The target is a secretion system C-terminal sorting domain-containing protein from Flavobacteriaceae.

Target sequence: MKKNYFYTLILLFIFSISIQAQDSRVVVNKSQDPVIEGLSVYPNPNNTGKVFITSKSNLEKKVEIFDVLGKKVVDVTLYTKELNISNLNPGVYIIKVKEGEASATRKLIIN

Starting binder: DNETEILLKLSIISLIIAIYLTVKKVKKLKKKLKKLLNAGPDDDEEQAEEIEATPKDLKTEIILITINIILHIYLIIAIKND

In silico complex, binder last:
Amino acid sequence: MKKNYFYTLILLFIFSISIQAQDSRVVVNKSQDPVIEGLSVYPNPNNTGKVFITSKSNLEKKVEIFDVLGKKVVDVTLYTKELNISNLNPGVYIIKVKEGEASATRKLIIN
Amino acid sequence: DNETEILLKLSIISLIIAIYLTVKKVKKLKKKLKKLLNAGPDDDEEQAEEIEATPKDLKTEIILITINIILHIYLIIAIKND
């Protein structure tokens, strides 16, 4: 039936447009977690192989580091401020830090 | 028959347009990611979340594109075998 093919073609074209109209405004499912006050991740850029993660409350922190493709390369609980990252290749990474109910995400550049 | 030939031509044009729009979108997402990665150190949580999200958006777009192109090709074959 030629009419059915015409309707299918129109639907596929509309689907193509809908894919392109998908807003690159990613509605990040914003964590409504409280912010970590005074959070500092240094040195950044990092060329020493050690990163220091400090905050105002200075409580134990769950730290996850991901590469830009989303692979988790570090998953530790820190009781101090020092984290050894000497095993990581140079590049851009994402650090996620959770302290109590508070959380934060930061960009880490390793040279 | 004329109607079948017209439908086939329209389907091919639709496929070409879909491919063009898709390539344009992928280039835009790649440019955004490159810009985010070349920026200096940043304590901005929003930018860090965008860096994490942009490759996932690219992967999703490629999957949807692939499905759409396969469906267009299937429609063309169905019209031809009618």

Structures and outcomes alike are computed, not measured, with each effect drawn from a comparison of predicted interfaces.

## Threonine at 32

What does K to T at position 32, in the binder's first helix, do? The modelled interface deteriorates, and the starting binder remains the working design. Binder K32 has no lasting contact with the target, and the mutant cannot be placed reliably, so contacts leave the result unexplained.

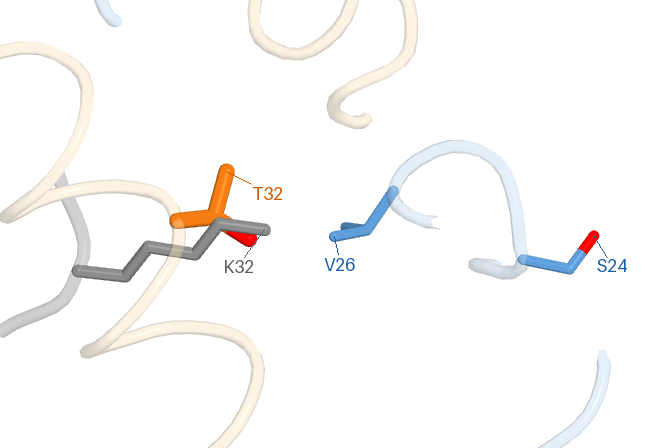
K to T at position 32, with the old side chain in gray, the new one in orange, and target S24 and V26 in blue. Only one of the repeated predictions is pictured each time, with dashes for its possible hydrogen bonds; only those that persist from model to model count as bonds in the text.

## Aspartate at 45

How does E to D at position 45, in the second helix, fare? The swap worsens the modelled interface and is dropped. Binder E45 rests against target A104 and T105, while the mutant has no dependable predicted placement. Aspartate keeps the charge but is one carbon shorter, which suggests that reach matters here.

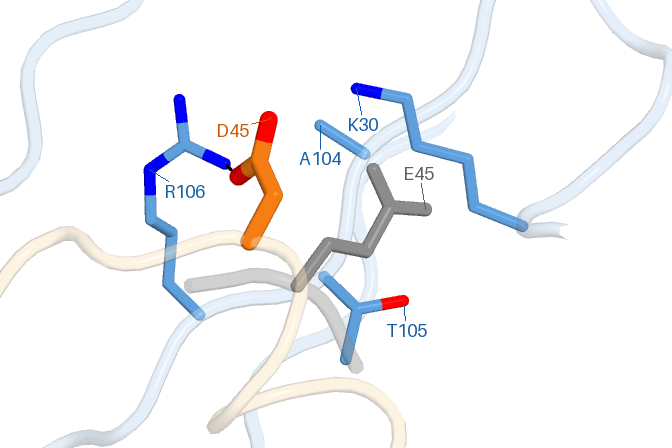
E to D at position 45, with target K30, A104, T105 and R106.

## Tryptophan at 4

What follows from T to W at position 4, early in the first helix? The modelled interface deteriorates, so threonine stays. Binder T4 hydrogen-bonds to target K2, and a bulky indole may be a poor substitute for its small hydroxyl. Where the mutant sits is too uncertain to confirm this.

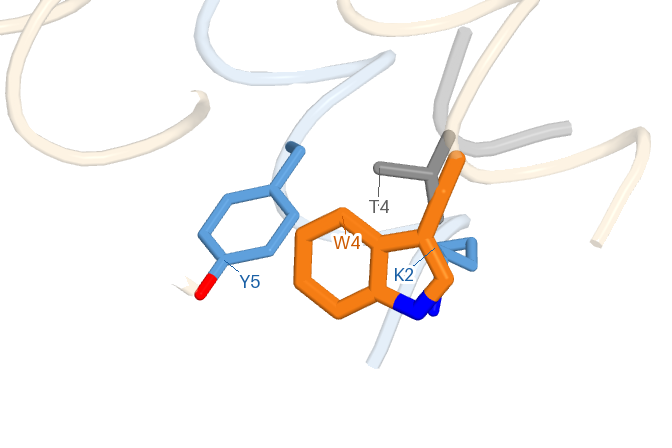
T to W at position 4, with the mutant overlaid on the working design's pose beside target K2 and Y5.

## Glutamine at 1

What about D to Q at position 1, the binder's N-terminus? This gives a poorer modelled interface and is set aside. Binder D1 only grazes target K2, and the mutant finds no convincing position. Losing a negative charge near lysine could contribute, but so faint a contact explains little.

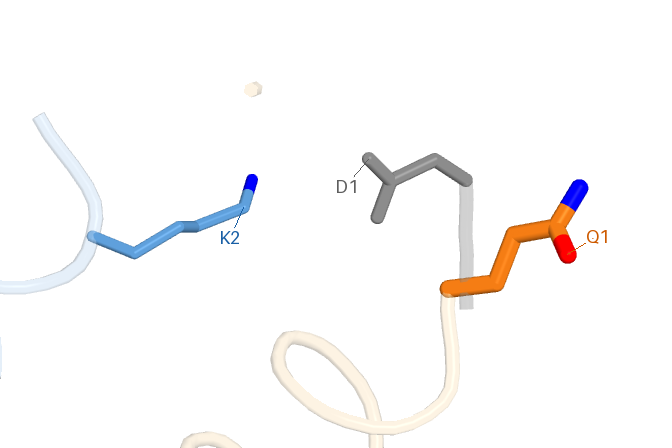
D to Q at position 1, with target K2.

## Tyrosine at 68

How does the second helix take N to Y at position 68? The modelled interface holds about level, and the working design keeps asparagine. Binder N68 lies against target F15, S16 and I19 and hydrogen-bonds to S16. Tyrosine instead meets target L12 and S16, without that bond, while binder L71 and L75 lose touch with target L12. The ring seems to trade one set of contacts for another.

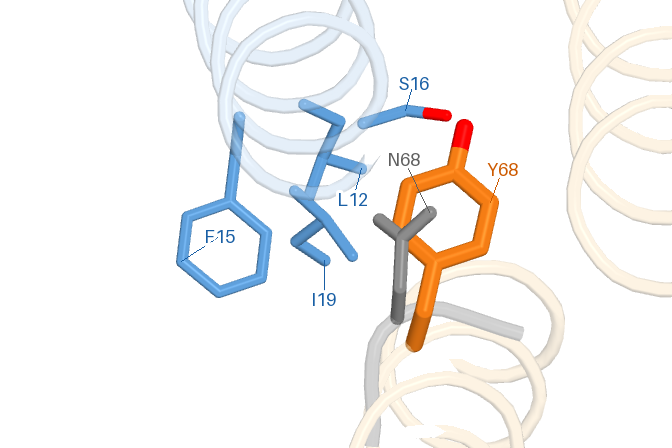
N to Y at position 68, with target L12, F15, S16 and I19.

## Leucine at 43

What does D to L at position 43, in the loop between the helices, bring? The modelled interface deteriorates, and the swap is left behind. Binder D43 brushes target R106, whereas the mutant's placement is unreliable. An acidic side chain may suit a loop near arginine better than a greasy one does.

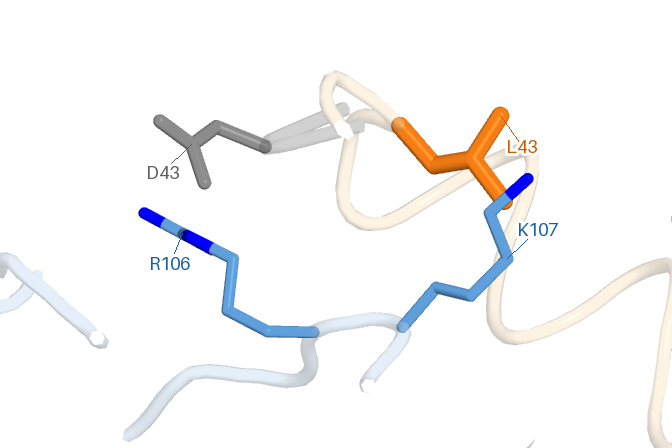
D to L at position 43, with the mutant overlaid on the working design's pose beside target R106 and K107.

## Proline at 48

What happens with A to P at position 48, in the second helix? The modelled interface suffers, so alanine remains. Binder A48 nestles against T105, R106 and K107 on a target strand, but no trustworthy arrangement emerges for the mutant. Proline lacks the backbone NH used in helical hydrogen bonds and probably distorts this stretch.

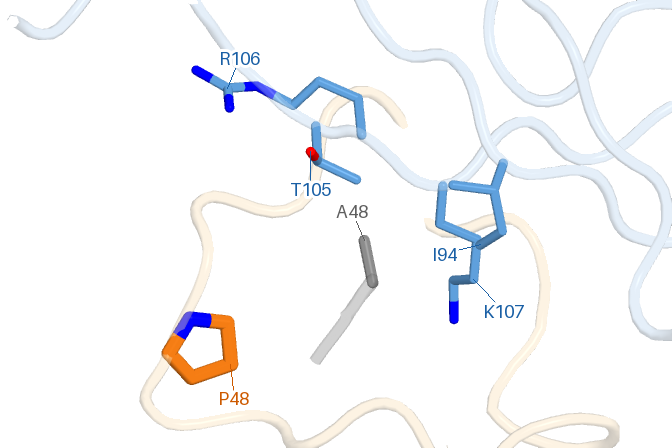
A to P at position 48, with the mutant overlaid on the working design's pose beside target I94, T105, R106 and K107.

## Valine at 55

And P to V at position 55, further along that helix? The modelled interface improves, and this mutant becomes the working design. Binder P55 grazes target V68, and valine lightly touches both V68 and L69. Binder L10 and K25 gain contacts with target L9 and Q20 respectively, and binder E45 hydrogen-bonds to the backbone of target T105. Meanwhile, binder E49 loses its packing against target T105, as does binder N68 against target S16 and I19. Since valine itself touches so little, the benefit may come from a more regular helix.

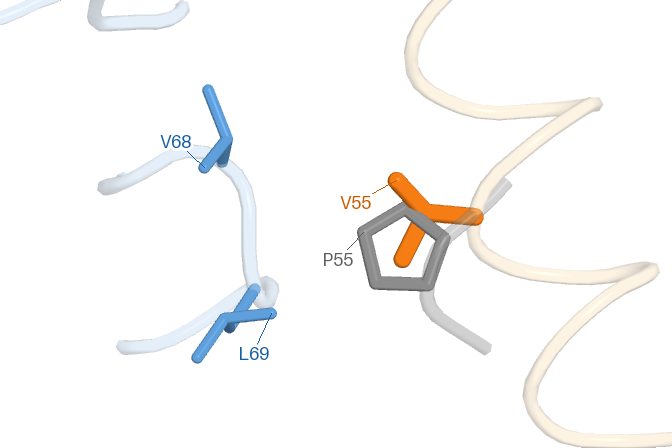
P to V at position 55, with target V68 and L69.

## Serine at 25

What comes of K to S at position 25, in the first helix? The modelled interface is about as good as before, and lysine is retained. Binder K25 leans on target Q20 and hydrogen-bonds to the backbone of target Q22, while the shorter serine scarcely reaches Q20. Binder L10 also parts from target L9. New packing may compensate: binder V55 meets target V68, and binder E61 and N68 meet target I19.

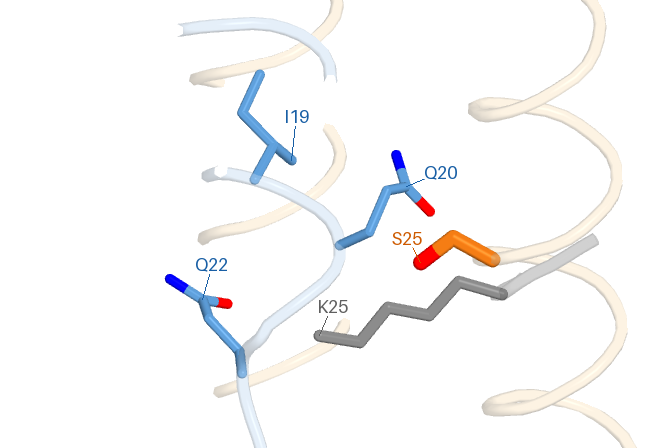
K to S at position 25, with target I19, Q20 and Q22.

## Glycine at 65

How does I to G at position 65, in the second helix, turn out? It improves the modelled interface and joins V55 in the working design. Binder I65 has no persistent target contact, and glycine just brushes target I19. Binder L37 gains contact with target V68, while binder L10 loses target L9 and binder K25 loses target Q20 and Q22. Glycine usually destabilizes helices, and although removing bulk might let this one settle differently, the contacts offer no clear explanation.

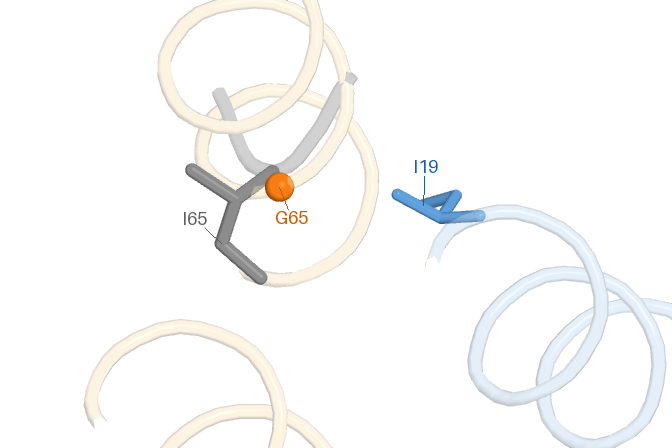
I to G at position 65, with target I19.

## Proline at 42

What is the effect of D to P at position 42, in the connecting loop? The modelled interface deteriorates, so aspartate stays. Binder D42 skims target N44 and K107. Proline presses against N44 and forms a backbone-to-backbone hydrogen bond with K107, and binder E45 and E49 gain contacts with target T105. However, target K107 loses its bond to the backbone of binder L36 and its packing with binder A48, which may outweigh the gains.

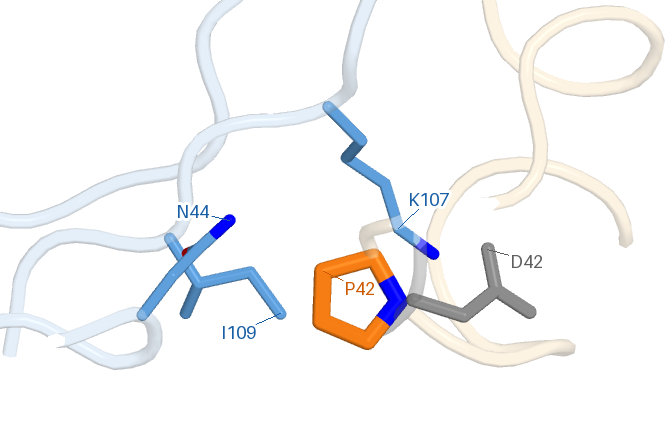
D to P at position 42, with target N44, K107 and I109.

## Valine at 72

Where does H to V at position 72, in the second helix, lead? The modelled interface deteriorates sharply, and the mutant is discarded. Binder H72 sits against target L12, whereas valine keeps no stable contact. The binder shifts, and its L7, I17 and L21 come away from target F6, F13 and Q20 respectively. The histidine ring may help position both binder helices along the target's helix.

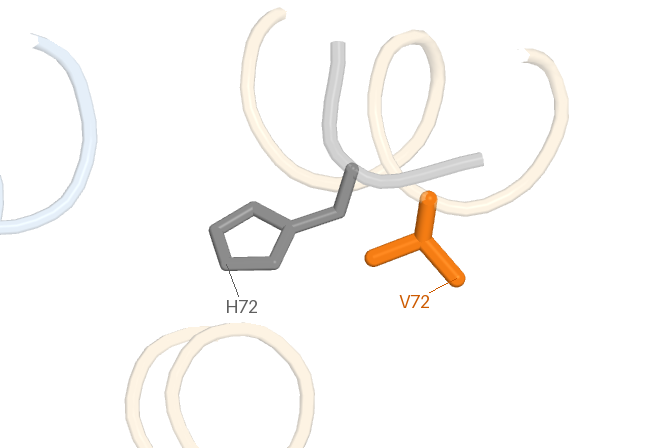
H to V at position 72, with the earlier binder overlaid on the new pose and no target residue near enough to draw.

## Proline at 40

How does the connecting loop take G to P at position 40? The modelled interface improves, and the swap enters the working design. Binder G40 lightly touches target K107 and I109, and proline grazes only K107. The backbone of binder L37 gains a hydrogen bond to target K107, though L37 loses contact with target V68, and binder E45 bonds to the backbone of target T105. Proline may stiffen the loop in a shape that suits this strand.

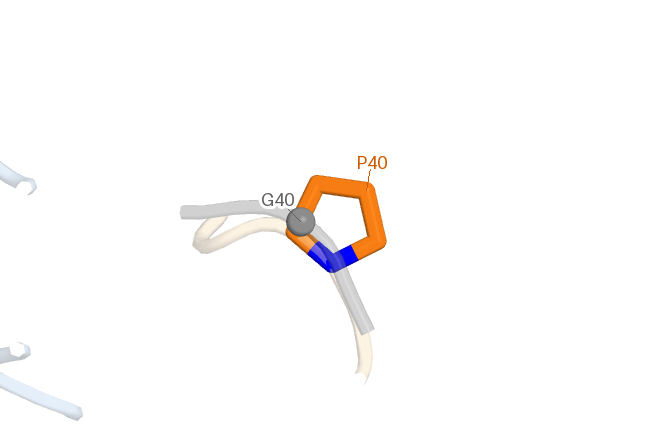
G to P at position 40, with no target residue near enough to draw.

## Glutamate at 28

What does K to E at position 28, in the first helix, do? The modelled interface is essentially unchanged, and the swap is not carried forward. Neither side chain holds a target contact, which may be why reversing the charge is tolerated. Nearby, binder K25 loses a hydrogen bond to the backbone of target Q20.

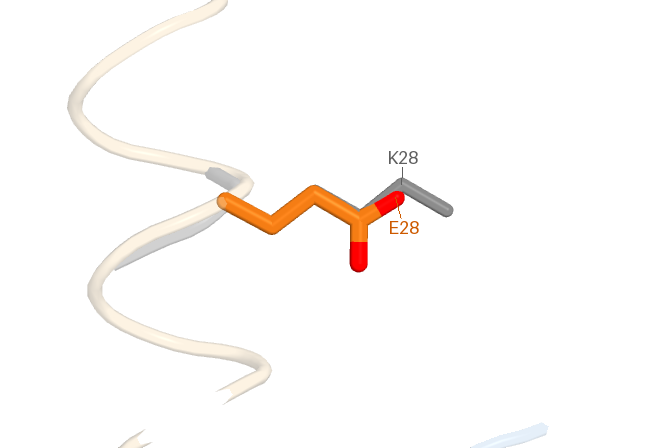
K to E at position 28, with no target residue within drawing range.

## Tyrosine at 1

How does D to Y at position 1 fare? The modelled interface deteriorates, and aspartate is kept. In the working design, binder D1 now forms a salt bridge with target K2, while tyrosine finds no steady partner. The cost could reflect the lost bridge or an exposed aromatic ring, and this mutant cannot separate the two.

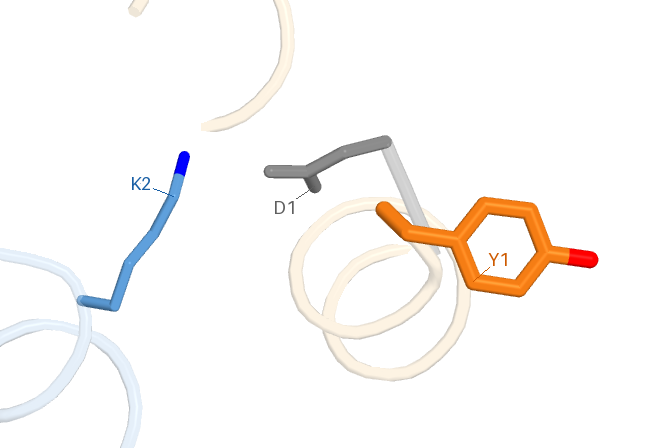
D to Y at position 1, with target K2.

## Serine at 1

And D to S at position 1? The modelled interface stays about even, leaving the working design as it is. Serine also gives up the salt bridge to target K2. Binder L7 trades target K2 for Y5, binder T60 meets target Q22, and binder P41 leaves target P45. The bridge therefore seems dispensable, and the larger size of glutamine and tyrosine may better explain their results.

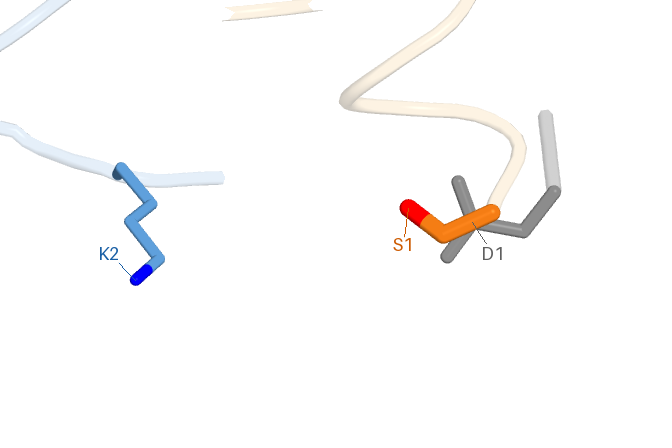
D to S at position 1, with target K2.

## What the target favors

The best design combines P to V at position 55, I to G at position 65 and G to P at position 40. Its interface is confidently predicted and far better than the modelled starting one.

Final binder: DNETEILLKLSIISLIIAIYLTVKKVKKLKKKLKKLLNAPPDDDEEQAEEIEATVKDLKTEIILGTINIILHIYLIIAIKND

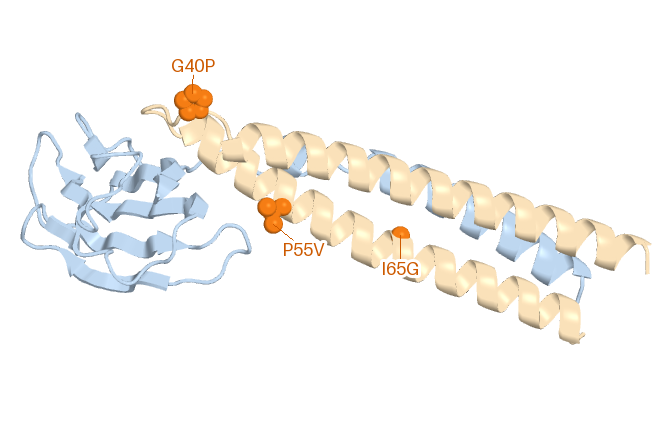
The final complex, with the target in pale blue, the binder in pale orange and the changed side chains as orange spheres.

The predictions favor a binder that covers two surfaces. Along the target's largely hydrophobic helix, nonpolar binder L7, I17, L64, L71, L75 and I79 supply packing, and H72 does far better than valine against target L12. At the target's strands, small binder A48 and nonpolar L37 and I51 fit closely, the long acidic side chains of E45 and E52 pair with target R106 and K96, and backbone groups in and beside the loop bond to target K107.

Backbone shape appears to matter too, since the favored V55, G65 and P40 hardly touch the target themselves. The predictions tolerate the swaps tried at binder positions 25, 28 and 68, and prefer a short polar side chain at 1. They disfavor proline at 42, 48 and 55, tryptophan at 4, threonine at 32, leucine at 43, and shorter side chains at 45 and 72.